Target, the putative metal-dependent hydrolase A7975_01585 from Bacillales: MELWSYPIGKFIREEHATEEQRRSWIQEIARFPARLRLTVQNLNEEQLLTPYRPGGWNVKQVVHHLADNDMNAFIRFKRALTEEAPLAGTYNEKLWAELNDYHETPIDTSLILIDSLHQRFVILLRQLTPDQFQRNFVSPTHGKMNLAAATQIYAWHGRHHAAQIDSLMERMGWDNGYHAFKNG

Starting design, a 69-residue minibinder: MITKEQREEFIELFKMAVEFNKMILKNRTSKKIRKQAKKDLKLFKQFVKDLENGGDKKEYSEEYEAIQQ

Predicted structure:
Amino acid sequence: MELWSYPIGKFIREEHATEEQRRSWIQEIARFPARLRLTVQNLNEEQLLTPYRPGGWNVKQVVHHLADNDMNAFIRFKRALTEEAPLAGTYNEKLWAELNDYHETPIDTSLILIDSLHQRFVILLRQLTPDQFQRNFVSPTHGKMNLAAATQIYAWHGRHHAAQIDSLMERMGWDNGYHAFKNG
Amino acid sequence: MITKEQREEFIELFKMAVEFNKMILKNRTSKKIRKQAKKDLKLFKQFVKDLENGGDKKEYSEEYEAIQQ
Repeated sequence: MELWSYPIGKFIREEHATEEQRRSWIQEIARFPARLRLTVQNLNEEQLLTPYRPGGWNVKQVVHHLADNDMNAFIRFKRALTEEAPLAGTYNEKLWAELNDYHETPIDTSLILIDSLHQRFVILLRQLTPDQFQRNFVSPTHGKMNLAAATQIYAWHGRHHAAQIDSLMERMGWDNGYHAFKNG
Repeated sequence: MITKEQREEFIELFKMAVEFNKMILKNRTSKKIRKQAKKDLKLFKQFVKDLENGGDKKEYSEEYEAIQQ
């Protein structure tokens, strides 16, 4: 059985991130909105409502989840930069994905939101000093987390979900026409 | 020994896996992917049938967990 939930494996934290590694993660975050749009922009409604695995989220839910995750991450960063180790709230992503706005909102709305939020996020991230990357928030589930680790997780999270969609498209032979003939 | 609740959970997920593999086979995909989907379809159809008839094998929990990985 293929790894459907973790097609690129589980997250593995870098214990001591270098400046080069942080720069690479920020560049990945910067490029992600365009990659996501290219991956999903030509999917039809039936394809968008297809789960990436049995019992998993459909593609539409994954896209909206990415927007919600971005909003939460951006707020956590700004609070960690302006407060001393603030307690960061968590949210029930599974229950959020069942709310009506996940079902009723076109994916383009969240694609635009992701793009806009990442533009602001990257501007913020590129000016952080090494000392600012060592600032923390407190996760109720993971304890104290610094912004270097959070940057790594955020970059991985986008790559993780994009890989779930890519894997689904490969299994279904979806390339909206062009790539299927090119590979086939 | 699986519980009644586990049996229902396994049947539900394996039925979804049956439909998922039927969906793969309705699409134009590679020979390798189609071969695997046919194997999985046959396997999960048999699992559903066995579970509905009272089957209790450790493979059910193993495959249940594998689907979610």

The site combines three stretches of the target: the N-terminal residues from Met1 to Tyr6, the loop from Thr50 to Gly55, and a helix end around Glu170, Arg171 and Met172. The binder's first helix lies across the latter two, and its C-terminus reaches the target's Trp4 and Ser5. Structures and outcomes are all computed, with each edit judged by how a model rates the predicted interface, so nothing here is measured.

The first trial combines Arg28Ala and Ile33Gly. Arg28, in the loop after the binder's first helix, grazes the target's Met172 and Gly173, while Ile33, in the second helix, rests on Glu170 and Arg171. Predicted binding is improved, and this becomes the working design. Ala28 packs against Met172, Gly33 only brushes Arg171, and the binder's Thr29 gains a backbone hydrogen bond with Met172. Shedding bulk probably lets the loop settle closer, though neither edit can be credited alone.

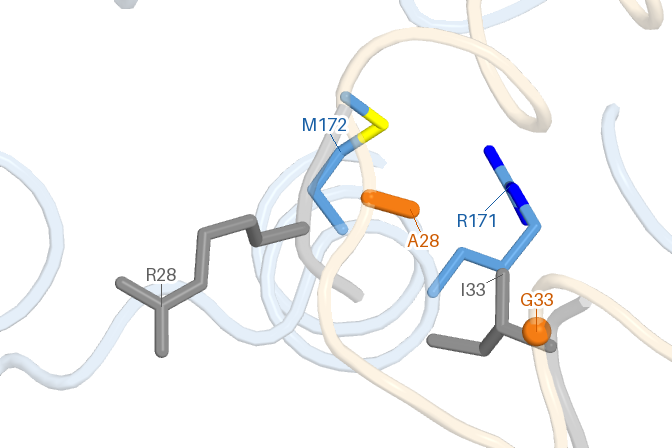
Arg28Ala and Ile33Gly near the target's Arg171 and Met172, with old side chains gray, new ones orange and target residues blue. Dashes in these pictures mark polar contacts in a single prediction; the discussion ignores those that don't recur across predictions.

Ile67Gln changes a third-helix residue that packs on the target's Trp4 and Pro54 and hydrogen bonds through its backbone to Ser5 and Arg53. The variant scores below the working design. Glutamine keeps Trp4 and Ser5 but loses Pro54 and Arg53. A polar amide is probably a poor filler between two rings.

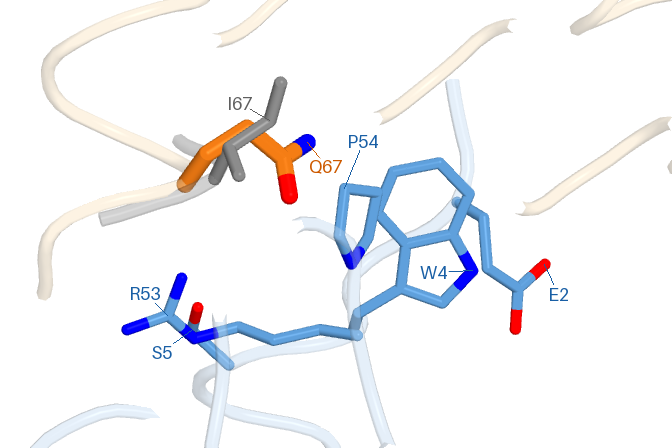
Ile67Gln with the target's Trp4, Ser5, Arg53 and Pro54.

Thr29Asp and Ser30Lys come together in the binder's loop, where Thr29 bonds backbone to backbone with the target's Met172 and Ser30 bonds to the backbone of Glu170. The modelled interaction gets much weaker. Asp29 keeps the backbone bond, while Lys30 forms a salt bridge with Glu170 and touches Gly173. An exposed salt bridge may not repay the loss of serine's hydrogen bond, but the contacts hardly explain so large a drop.

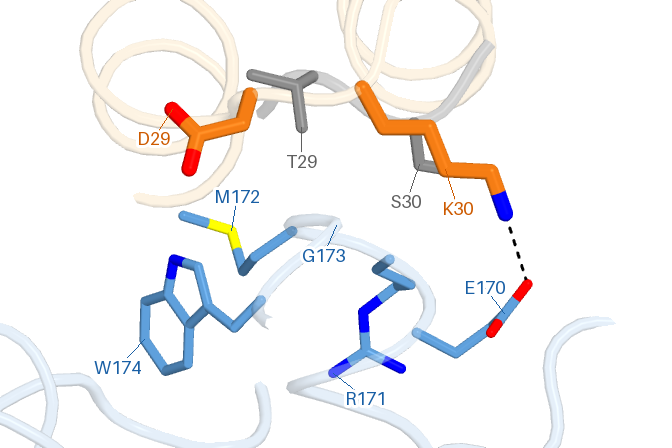
Thr29Asp and Ser30Lys beside the target's Glu170 through Trp174.

Ala28Ser adds a hydroxyl to the residue lying against the target's Met172. The result is a better predicted binder and is carried forward. Ser28 retains that packing and hydrogen bonds to the backbone of Arg171. Helix ends expose carbonyls that lack partners, and serine seems able to reach one with little added bulk.

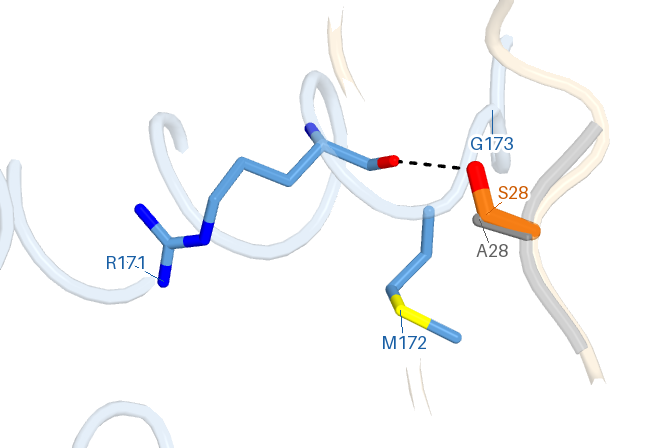
Ala28Ser next to the target's Arg171, Met172 and Gly173.

The next trial pairs Ala17Met with Gln69Glu. Ala17, in the first helix, sits on the target's Pro54, and the terminal Gln69 rests on Tyr6. By the model, this variant is far less likely to bind. Met17 reaches Trp4 as well as Pro54, but the binder's Phe44 and Ile67 both lose Trp4. Glu69 bonds through its backbone to Ser5 and no longer packs on Tyr6. Methionine may be crowding its neighbors out, although the new charge could also contribute.

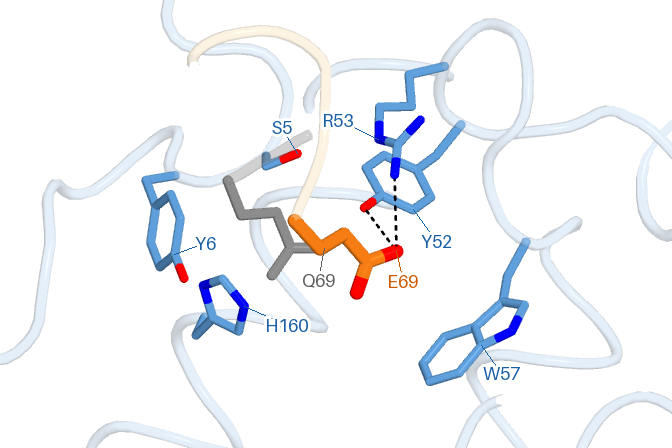
Gln69Glu with nearby target residues, including Ser5, Tyr6 and Arg53.

Glu63Tyr alters a third-helix position with no consistent target contact. Predicted binding is essentially unchanged, and Glu63 stays. The tyrosine packs on the target's Met1, but a chain terminus is often mobile and may offer little to hold.

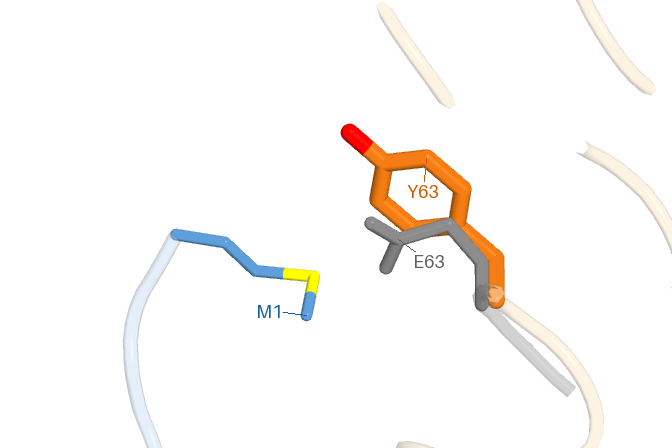
Glu63Tyr beside the target's Met1.

Ile24Val trims a first-helix side chain that touches the target's Met172. It scores about level with the working design, which keeps Ile24. Valine contacts both Arg171 and Met172, while the binder's Phe44 loses Trp4. Either branched hydrophobic residue appears to serve here.

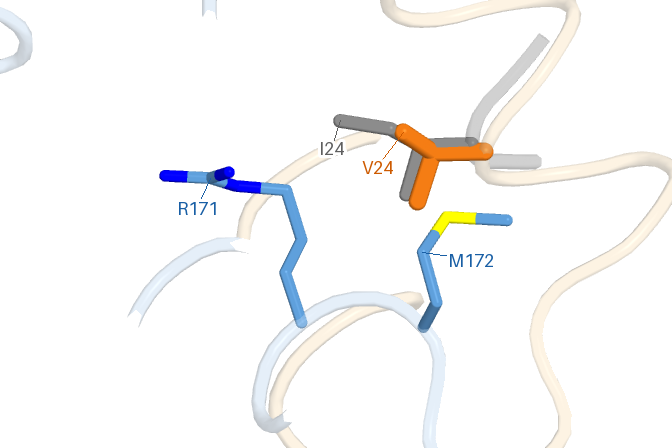
Ile24Val against the target's Arg171 and Met172.

Glu63Lys reverses the charge of the glutamate that has no lasting partner on the target. The modelled interaction is about as strong as before, and the edit is not kept. Like tyrosine, lysine reaches Met1, suggesting that this contact adds little.

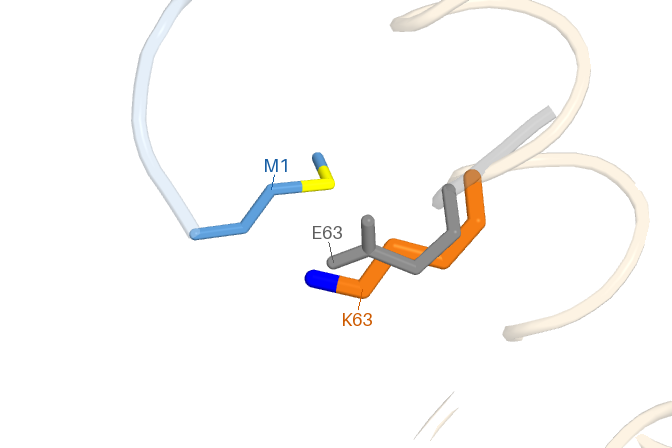
Glu63Lys near the target's Met1.

Met23Glu arrives with Ser28Val. Met23 lies on the target's Thr50 and Met172, and Ser28 packs on Met172 while bonding to the Arg171 backbone. Predicted binding is sharply reduced. The model cannot place this binder reliably, so there are no new contacts to read. Putting a charge into a nonpolar contact and removing the serine hydroxyl are both plausible causes.

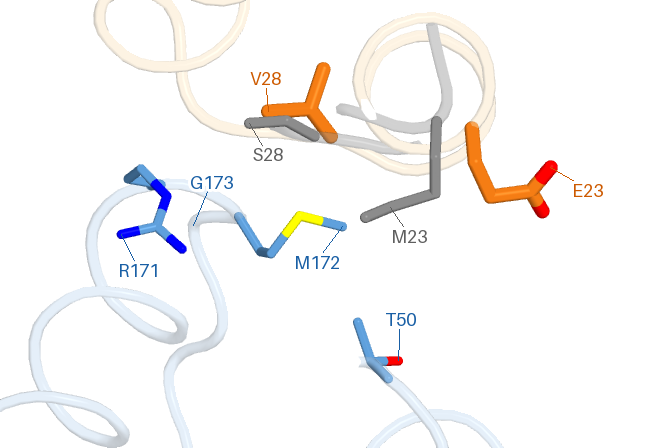
Met23Glu and Ser28Val with the target's Thr50, Arg171, Met172 and Gly173.

Ile67Tyr puts an aromatic ring in place of the isoleucine bridging the target's Trp4 and Pro54. This makes a poorer predicted binder. Tyr67 packs on Arg53 and Pro54 and keeps the backbone bond to Ser5, but leaves Trp4. Glutamine and tyrosine each miss one of the two rings, so isoleucine's compact, nonpolar shape probably matters.

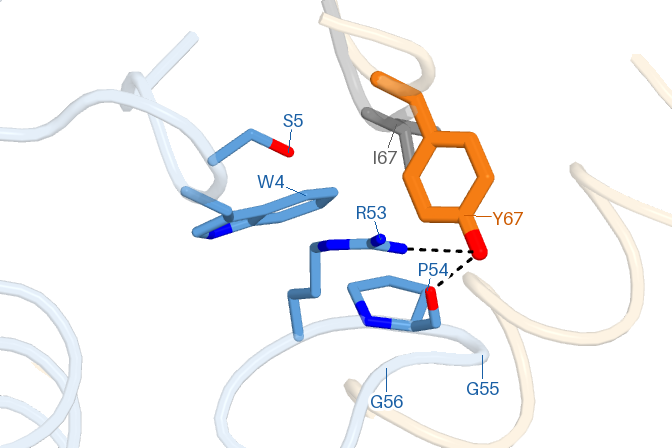
Ile67Tyr among the target's Trp4, Ser5, Arg53 and Pro54.

Ser28Met replaces the small residue that bonds to the target's Arg171 backbone and touches Met172. The variant scores far below the working design. Met28 merely packs on Arg171, the binder's Thr29 loses its bonds to Met172 and Gly173, and Ile24 comes off Met172. A long side chain likely props the loop away from the helix end, which would also fit the earlier gain when Arg28 was shortened.

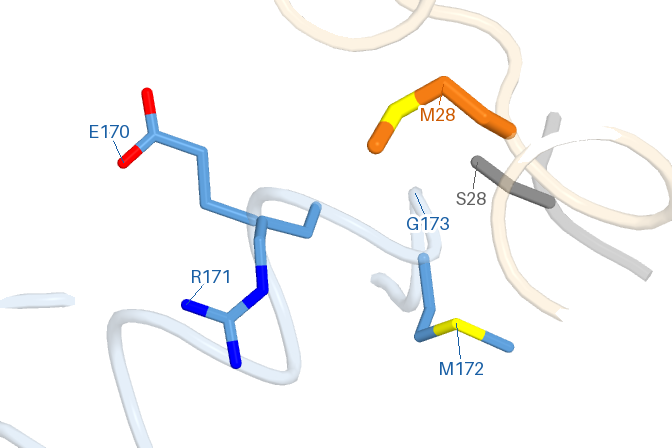
Ser28Met by the target's Glu170, Arg171, Met172 and Gly173.

Phe20Trp and Asn27Arg both change the first helix. Phe20 sits against the target's Trp4 and the run from Pro51 to Pro54, whereas Asn27 only skims Met172. The modelled interaction gets stronger, and both edits join the working design. Trp20 keeps the phenylalanine's contacts, extends to Arg171 and hydrogen bonds to the Pro51 backbone. Arg27 packs on Glu46 and Met172 and bonds to Thr50. The indole offers more surface plus a hydrogen bond donor, and arginine offers reach, so either or both could explain the gain.

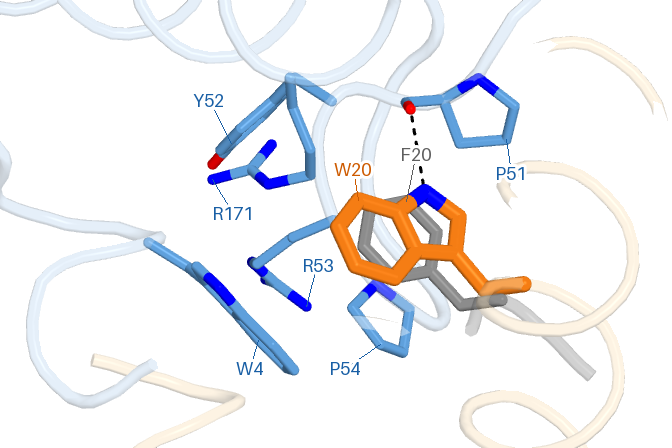
Phe20Trp with the target's Trp4, Pro51 through Pro54, and Arg171.

Leu13Tyr and Gly33Glu enlarge two residues in light contact with the target, Leu13 near Pro54 and Gly55, and Gly33 near Arg171. The variant is much less likely to bind, by the model. No dependable pose emerges. Either position may be short of room, but the trial cannot say which.

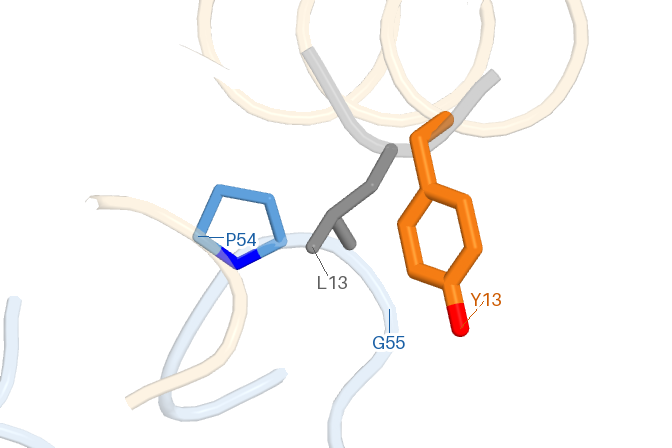
Leu13Tyr near the target's Pro54 and Gly55.

Trp20Tyr is tried with Ile67Asp. Trp20 spans the target's Trp4, Pro51 loop and Arg171, and Ile67 covers Trp4 and Pro54. Predicted binding is reduced. Tyr20 preserves most of the packing and hydrogen bonds to Arg171 and the backbones of Pro51 and Tyr52. Asp67 forms a salt bridge with Arg53 but abandons both rings. Given the other substitutions at 67, aspartate is the likelier cause, though tyrosine is not tested alone.

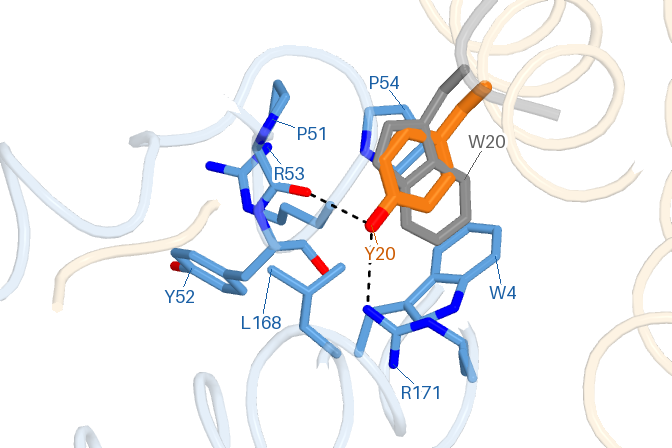
Trp20Tyr with the target's Trp4, Pro51 through Pro54, Leu168 and Arg171.

Ala17Leu comes with Gln68Ser. Ala17 rests on the target's Pro54, and Gln68 is only loosely in touch with Ser5 and Arg53. The pair gives a much poorer predicted binder. Leu17 reaches Trp4 and Pro54, and Ser68 has no stable contact. Farther along the first helix, Trp20 loses its bond to Pro51, and Ile24 and Arg27 lose Met172. As with methionine, extra bulk at 17 may disturb how the helix sits, although both trials include a second edit.

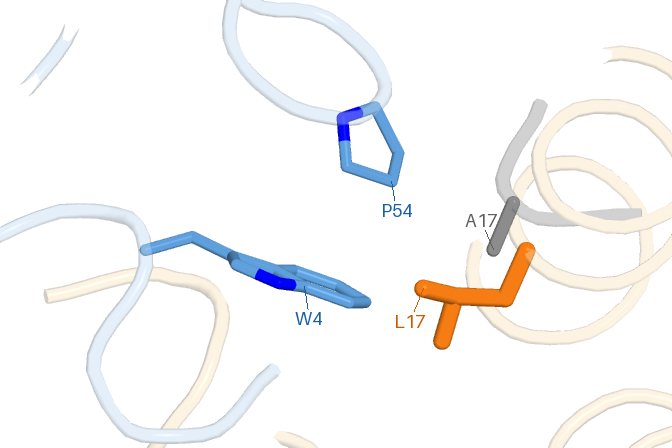
Ala17Leu against the target's Trp4 and Pro54.

The best design overall carries Phe20Trp, Asn27Arg, Arg28Ser and Ile33Gly. It scores far above the start, and its interface is predicted with confidence.

Final sequence: MITKEQREEFIELFKMAVEWNKMILKRSTSKKGRKQAKKDLKLFKQFVKDLENGGDKKEYSEEYEAIQQ

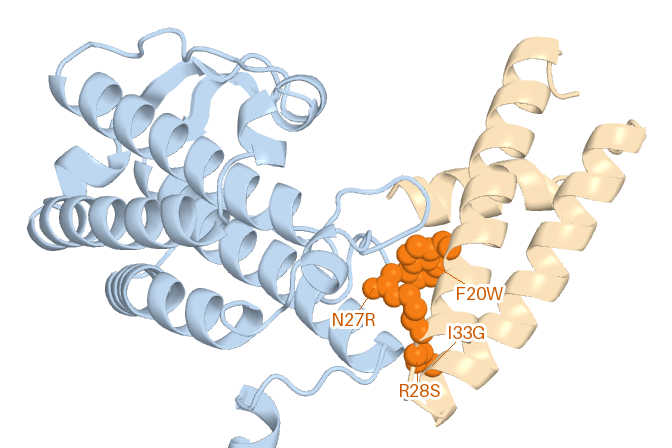
The final complex, with the target pale blue, the binder pale orange and side chains that differ from the start as orange spheres.

For this target, the predictions favor a large aromatic at binder position 20 against the target's Pro51 to Pro54 loop, and a compact hydrophobic residue at 67 touching both Trp4 and Pro54. Around the target's Met172, the best model has methionine at 23, isoleucine at 24 (valine does about as well), and arginine at 27 reaching toward Glu46 and Thr50. The binder's Ser28, Thr29 and Ser30 hydrogen bond to the target's backbone from Glu170 to Gly173, and position 28 is best kept small with a hydroxyl.

The predictions disfavor a long side chain at 28 and polar or aromatic replacements at 67. Paired edits also suggest, less firmly, keeping 17 and 33 small and avoiding charge at 23, 29 and 30. New salt bridges do not rescue variants that give up packing or bonds to the target's backbone, and reaching the target's Met1 from position 63 brings no predicted benefit.